# Stepwise changes to a minibinder against a Suppressor of fused-like domain

The target was a Suppressor of fused-like domain-containing protein from Candidatus Helarchaeota archaeon.

Target sequence: MGPLNGIILSIVDEKGPHPQFWYPNFASFAEIYNSAVKSFSIMIGEKTYREKSPRELTCFGILPFPDVKSIGFIHFFGTEDIRTPKKMEGDLPSTITLLFPESYRDEVCKKSPKLHQFLERESKDLWSSLQNDNSSSDILSEFYHKIEKYFDNL

Starting minibinder, 87 residues: NKFLSKERVLEIFAPWARNPLEFVKEKLEKQGVDSDDDIKETFLEIQDSVIKMFILFIKYYGLIENGVTFEELKEVYLKEIEEVLKE

Co-folded model of the target and the binder:
Amino acid sequence: MGPLNGIILSIVDEKGPHPQFWYPNFASFAEIYNSAVKSFSIMIGEKTYREKSPRELTCFGILPFPDVKSIGFIHFFGTEDIRTPKKMEGDLPSTITLLFPESYRDEVCKKSPKLHQFLERESKDLWSSLQNDNSSSDILSEFYHKIEKYFDNL
Amino acid sequence: NKFLSKERVLEIFAPWARNPLEFVKEKLEKQGVDSDDDIKETFLEIQDSVIKMFILFIKYYGLIENGVTFEELKEVYLKEIEEVLKE
Repeated sequence: MGPLNGIILSIVDEKGPHPQFWYPNFASFAEIYNSAVKSFSIMIGEKTYREKSPRELTCFGILPFPDVKSIGFIHFFGTEDIRTPKKMEGDLPSTITLLFPESYRDEVCKKSPKLHQFLERESKDLWSSLQNDNSSSDILSEFYHKIEKYFDNL
Repeated sequence: NKFLSKERVLEIFAPWARNPLEFVKEKLEKQGVDSDDDIKETFLEIQDSVIKMFILFIKYYGLIENGVTFEELKEVYLKEIEEVLKE
């Protein structure tokens, strides 16, 4: 049994914030949607950084997701301005949310700098692969297990 | 900070809410869900997230409005559900 309950990859475009990929199918669509929207709340808390240098925002946060019985590590990247999401070009505001059992809170907090560094390296290539490949479930499954292995070996 | 009237905030919310509703409907239909009742149930299950994100969006952009309540935004949301399901 691995440490993850699930992962959700979310984006902001003309439809607003929404989940685009998730693995496994661990909850109802509404629960996944609500978790994706909640994940973007960490960028609202970064308003102070926006005043200084809003061009590229990469950050992380840790939030409870009680509806899916999880503590979430949220990796945010992409453009900083969500007022008018860009058309289909460039980096759109995006998140990768790693959902762990609630009992993992302290371990997730301790490992969070390394998780952030790992996702910084992996996120754009992963997202690009998913956009260009109709076999998204295999790519997601592989990434899910890669995260579990990485987290266990920290 | 800017202050918008209650009426103006509700006018902004209506089209803002339409986009996530249309997205969710499209996703559910592609998954084989084509019952209006089932789609509406999902719309109601995400209601709080859609409204709360709008409130955060307004605060994030400095468009603060006094006096708009969650219940007033909910009434607009329910109206937009009806419009999306008519299509």

The site combined helical target residues (F29, A30, Y33, N34, V37, F40, S41, I44, Y49, R50) with strand residues (V12, P17, H18, P19, W22) and a loop (E14, K15, G16). At the start, binder helix 1 lay against the target's loop, F29 and Y33, while helix 2 ran from target A30 to R50. All structures and binding effects here were computed, and none was measured.

## 1. M53W

M53W was far superior to the starting design by the score. In helix 2, methionine had rested on target P17 and V37, whereas tryptophan met P17 and F40. Its broad ring probably covered this nonpolar patch more fully. Binder Y60 also traded its contact with target R50 for a hydrogen bond to target Y49. This design became the current lead.

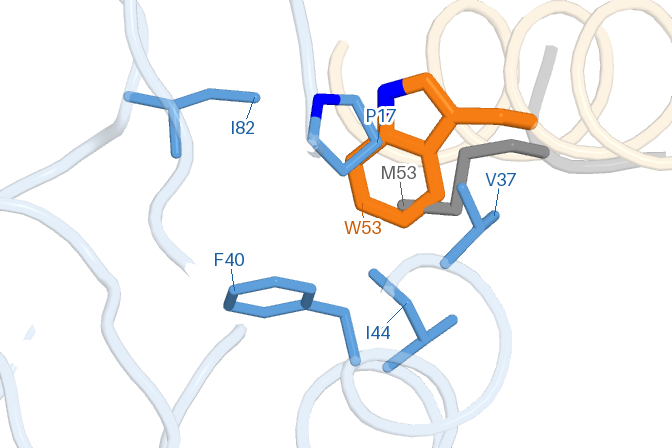
M53W beside target P17, V37, F40, I44 and I82, with the old side chain gray, the new one orange and the target's residues blue. These views use one predicted model apiece and draw its polar contacts as dashes; the text follows the consensus of the predictions, so the two can differ.

## 2. S49R

S49R was predicted to impair binding. The helix 2 serine had hydrogen-bonded to target N34 and touched V37. Arginine reached both but lacked that bond, and it brought a positive charge close to target K38, so repulsion may have contributed. The change was dropped.

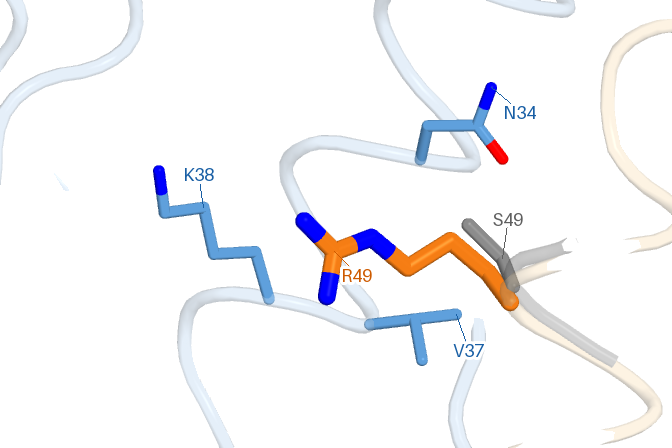
S49R with target N34, V37 and K38.

## 3. V24R/K27I/Y60R

V24R/K27I/Y60R was far inferior by the score and was discarded. No reliable binding pose emerged. In the current lead, V24 and K27 of helix 1 lay on target F29, while Y60 of helix 2 hydrogen-bonded to target Y49 and D81. Arginine may have suited the aromatic surface under position 24 poorly, but the three effects could not be separated.

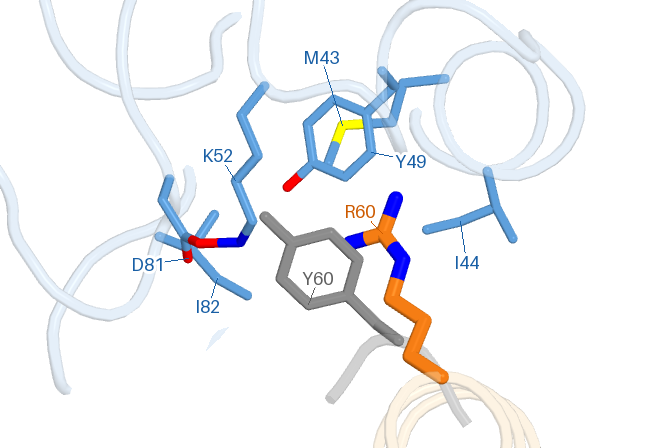
Y60R, laid onto the earlier design's pose, with target M43, I44, Y49, K52, D81 and I82.

## 4. P20E/Y60D/Y61F

P20E/Y60D/Y61F was expected to hurt binding greatly. Binder P20, in helix 1, had only grazed target K15 and Y33. In helix 2, Y60 had contacted target Y49, D81 and I82, and Y61 had touched target R83. Aspartate at 60 could have been repelled by target D81, although the model found no dependable placement in which to check this. The current lead stood.

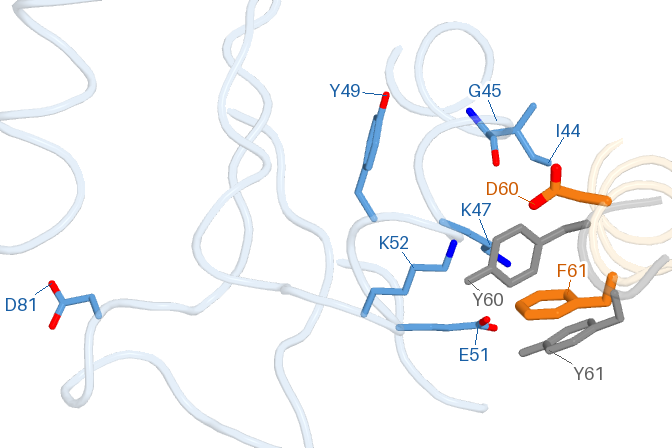
Y60D/Y61F with target I44, G45, K47, Y49, E51, K52 and D81.

## 5. F23L/Q31L/I46H

By the score, F23L/Q31L/I46H was far inferior. Its position on the target was uncertain. In helix 1, F23 had lain against target K15, H18 and Y33, and Q31 had been peripheral; I46 of helix 2 had covered target A30 and Y33. Replacing both hydrophobic neighbours of target Y33 may have undermined that patch. Nothing was carried forward.

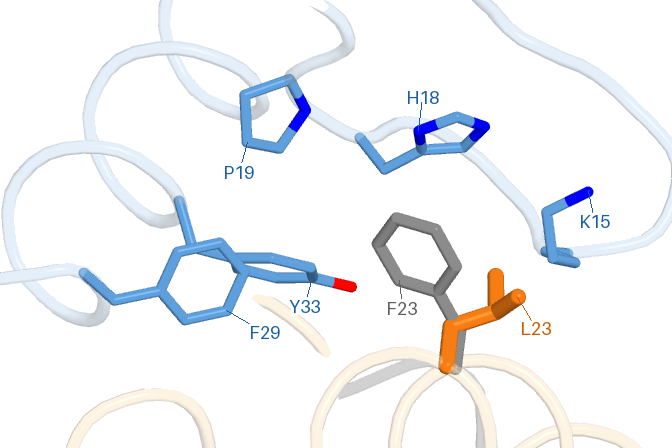
F23L, laid onto the earlier design's pose, with target K15, H18, P19, F29 and Y33.

## 6. S49V

S49V was predicted to impair binding severely and was not kept. This change alone left the complex without a credible pose. Valine could not reproduce serine's hydrogen bond to target N34, and its branching next to the backbone may have crowded helix 2 against target N34 and V37.

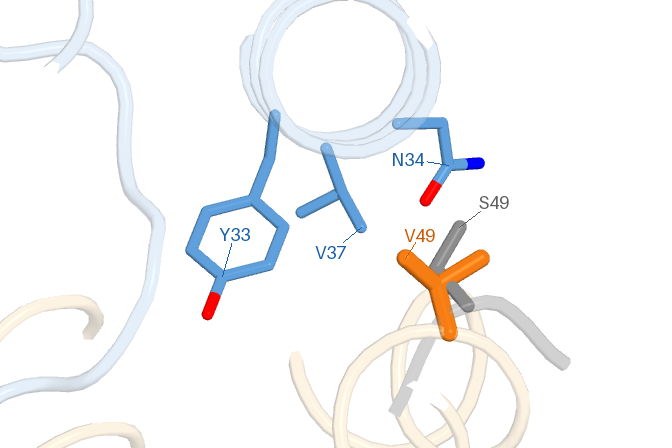
S49V with target Y33, N34 and V37.

## 7. W16M/T42V/Y60A

W16M/T42V/Y60A was expected to help binding and became the current lead. Neither residue at 16, in helix 1, held a steady target contact. In helix 2, T42 had only brushed target F29 and A30, whereas valine settled against F29, a suitable partner for a nonpolar side chain. A60 gave up the tyrosine's bonds to target Y49 and D81, instead touching target I44 and making a backbone hydrogen bond with R50. The tyrosine was evidently dispensable here, though no single change could be credited.

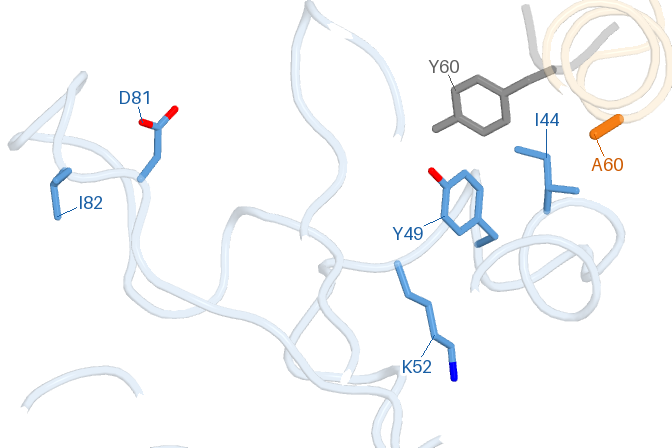
Y60A with target I44, Y49, K52, D81 and I82.

## 8. F57S

F57S was far inferior by the score, so phenylalanine stayed. This helix 2 residue had made only marginal contact with target I44, and serine likewise skimmed V12, P17 and I44. Elsewhere, binder A60 lost target I44 and binder S49 lost its packing against target N34. The direct contacts did not explain so large an effect; the ring may have supported the binder's own fold.

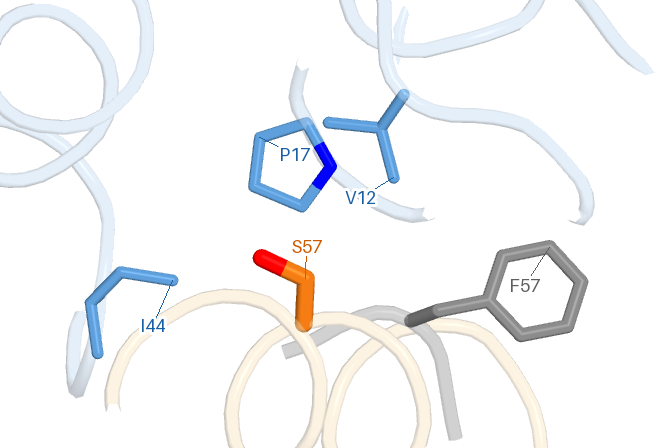
F57S, with the old binder laid onto the new pose, beside target V12, P17 and I44.

## 9. P20E/S49M/Y61N

P20E/S49M/Y61N left predicted binding about the same. E20, in helix 1, gained a hydrogen bond to target Y33, which proline's side chain could not make. In helix 2, M49 lost serine's bond to target N34 but lay along N34, V37 and K38, while N61 gave up tyrosine's contact with target R50. Gains and losses may have cancelled. Unbranched, uncharged methionine seemed tolerable at 49 in this company, so the serine bond was not indispensable. The current lead was retained.

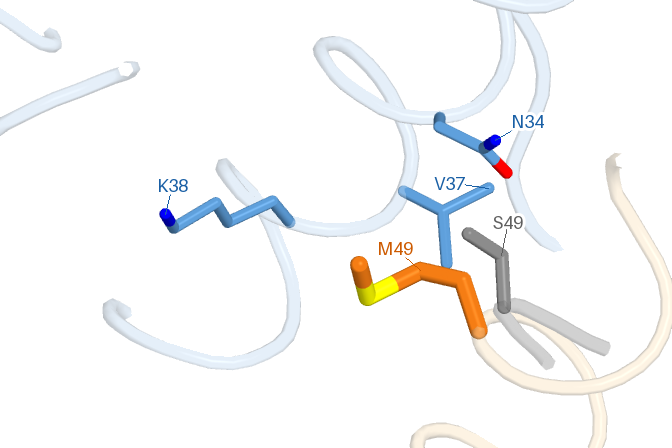
S49M with target N34, V37 and K38.

## 10. F23L/L28K/I46L

A large loss of binding was predicted for F23L/L28K/I46L, which was set aside. No trustworthy pose was found. In helix 1, F23 had touched target K15 and H18, and L28 had touched target F29, where lysine would introduce a charge. Leucine kept position 46 of helix 2 hydrophobic but altered its shape against target A30 and Y33. As in step 5, positions 23 and 46 changed together, leaving the cause unresolved.

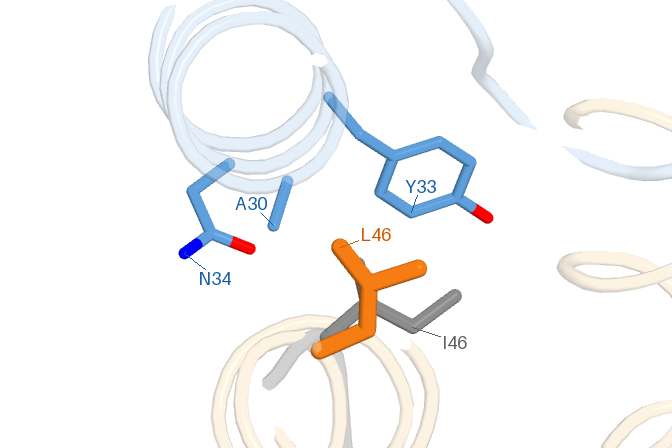
I46L with target A30, Y33 and N34.

## 11. P20S/V24A/K27Q

P20S/V24A/K27Q was predicted to improve binding and became the current lead. All three changes lay in helix 1. S20 hydrogen-bonded to target Y33. A24 and Q27 both stayed on target F29, while releasing Y33 and W22 respectively. Binder M16 now met target K15 and G16, and binder N19 rested against target E14, although W53 lost target F40. Helix 1 may have seated better along the loop, but similar contacts had appeared in step 9 without a net gain.

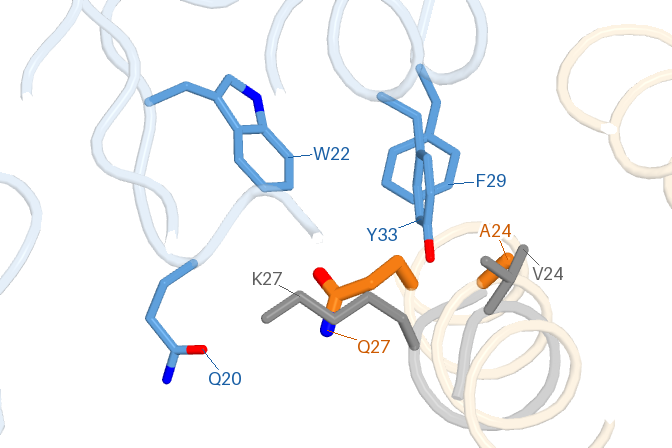
V24A/K27Q with target Q20, W22, F29 and Y33.

## 12. Q27W/I46E/Y61W

Q27W/I46E/Y61W was expected to hurt binding badly and was rejected. The binder could not be placed with confidence. Q27 of helix 1 had touched target F29, and Y61 of helix 2 had touched target Y49. The tryptophans added bulk at both places, while E46 put a charge where isoleucine had covered target A30 and Y33. Either crowding or charge burial could have been responsible.

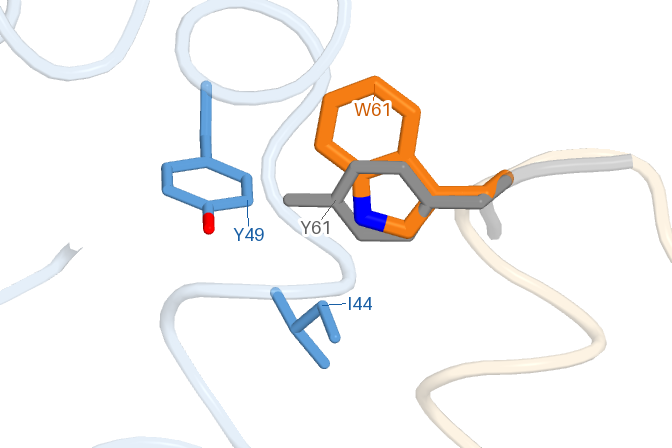
Y61W, laid onto the earlier design's pose, with target I44 and Y49.

## 13. E45Q/W53L/Y61V

E45Q/W53L/Y61V, all in helix 2, was inferior by the score. Q45 preserved the contact with target A30 and the backbone bond with N34, and V61 still touched target Y49. W53 had spanned target V12, G16, P17, V37 and I44, but leucine reached only P17 and V37. That reduced coverage was the likeliest cause, despite new contacts from binder F57 to target V12 and M43. The current lead was unchanged.

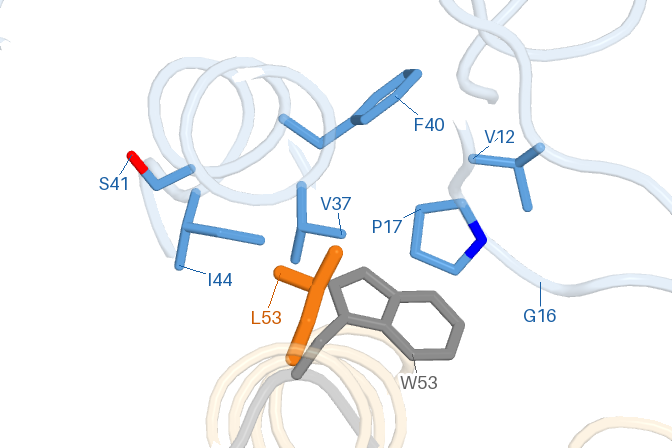
W53L with target V12, G16, P17, V37, F40, S41 and I44.

## 14. F23M/E45D/V50I

F23M/E45D/V50I was roughly level with the current lead by the score. In helix 1, methionine matched phenylalanine's contacts with target K15, H18 and Y33, suggesting that a ring was not required. In helix 2, D45 kept the backbone bond with target N34 but lost A30, while I50 reached target Y33, which valine had scarcely met. These changes were not adopted.

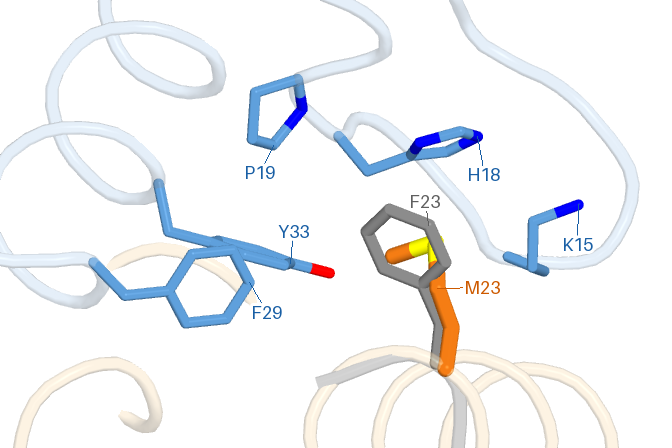
F23M with target K15, H18, P19, F29 and Y33.

## 15. M16Y/I46Q/W53I

M16Y/I46Q/W53I was predicted to impair binding sharply and was dropped. It yielded no convincing pose. Tyrosine replaced the helix 1 methionine lying on target K15 and G16. In helix 2, Q46 made the contact with target A30 and Y33 polar, and I53 removed the broad ring over target P17 and V37. Lost hydrophobic coverage was a plausible but unproven cause.

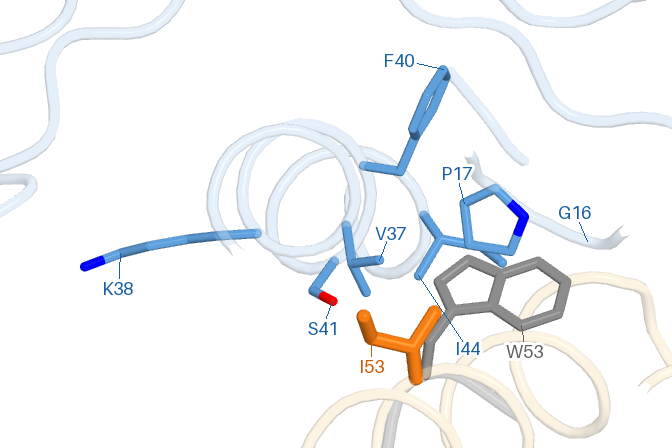
W53I, laid onto the earlier design's pose, with target G16, P17, V37, K38, F40, S41 and I44.

## The final design and what the target favors

The best design came from step 11 and carried W16M/P20S/V24A/K27Q/T42V/M53W/Y60A. It was far superior to the start by the score, with a confidently modelled interface.

Final sequence: NKFLSKERVLEIFAPMARNSLEFAKEQLEKQGVDSDDDIKEVFLEIQDSVIKWFILFIKAYGLIENGVTFEELKEVYLKEIEEVLKE

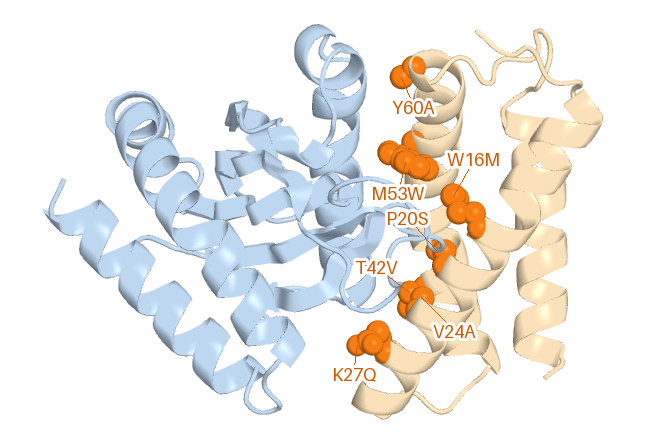
The whole final complex, with the target pale blue, the binder pale orange and side chains that differ from the start as orange spheres.

The predictions most clearly favored tryptophan at binder position 53, spread over target V12, G16, P17, V37 and I44. They also favored keeping F57, despite its sparse target contacts. At 49 they favored serine bonded to target N34; methionine was tolerated in combination, while arginine and valine each did harm alone.

Evidence elsewhere came from grouped changes or untouched contacts. Every variant replacing binder I46 fared far worse, which argued for keeping it over target A30 and Y33. Position 23 accepted phenylalanine or methionine against target K15, H18 and Y33. Binder M16 and N19 held the target loop, S20 bonded to target Y33, and A24, Q27 and L28 surrounded target F29. On helix 2, E45 made a backbone bond with target N34, L56 and A60 met target I44, and Y61 met target Y49.

Overall, the predictions favored broad hydrophobic coverage flanked by small hydrogen-bonding side chains. They disfavored shrinking positions 53 or 57, positive charge near target K38, branching next to the backbone at 49 and, less certainly, charged residues at 24, 28, 46 or 60.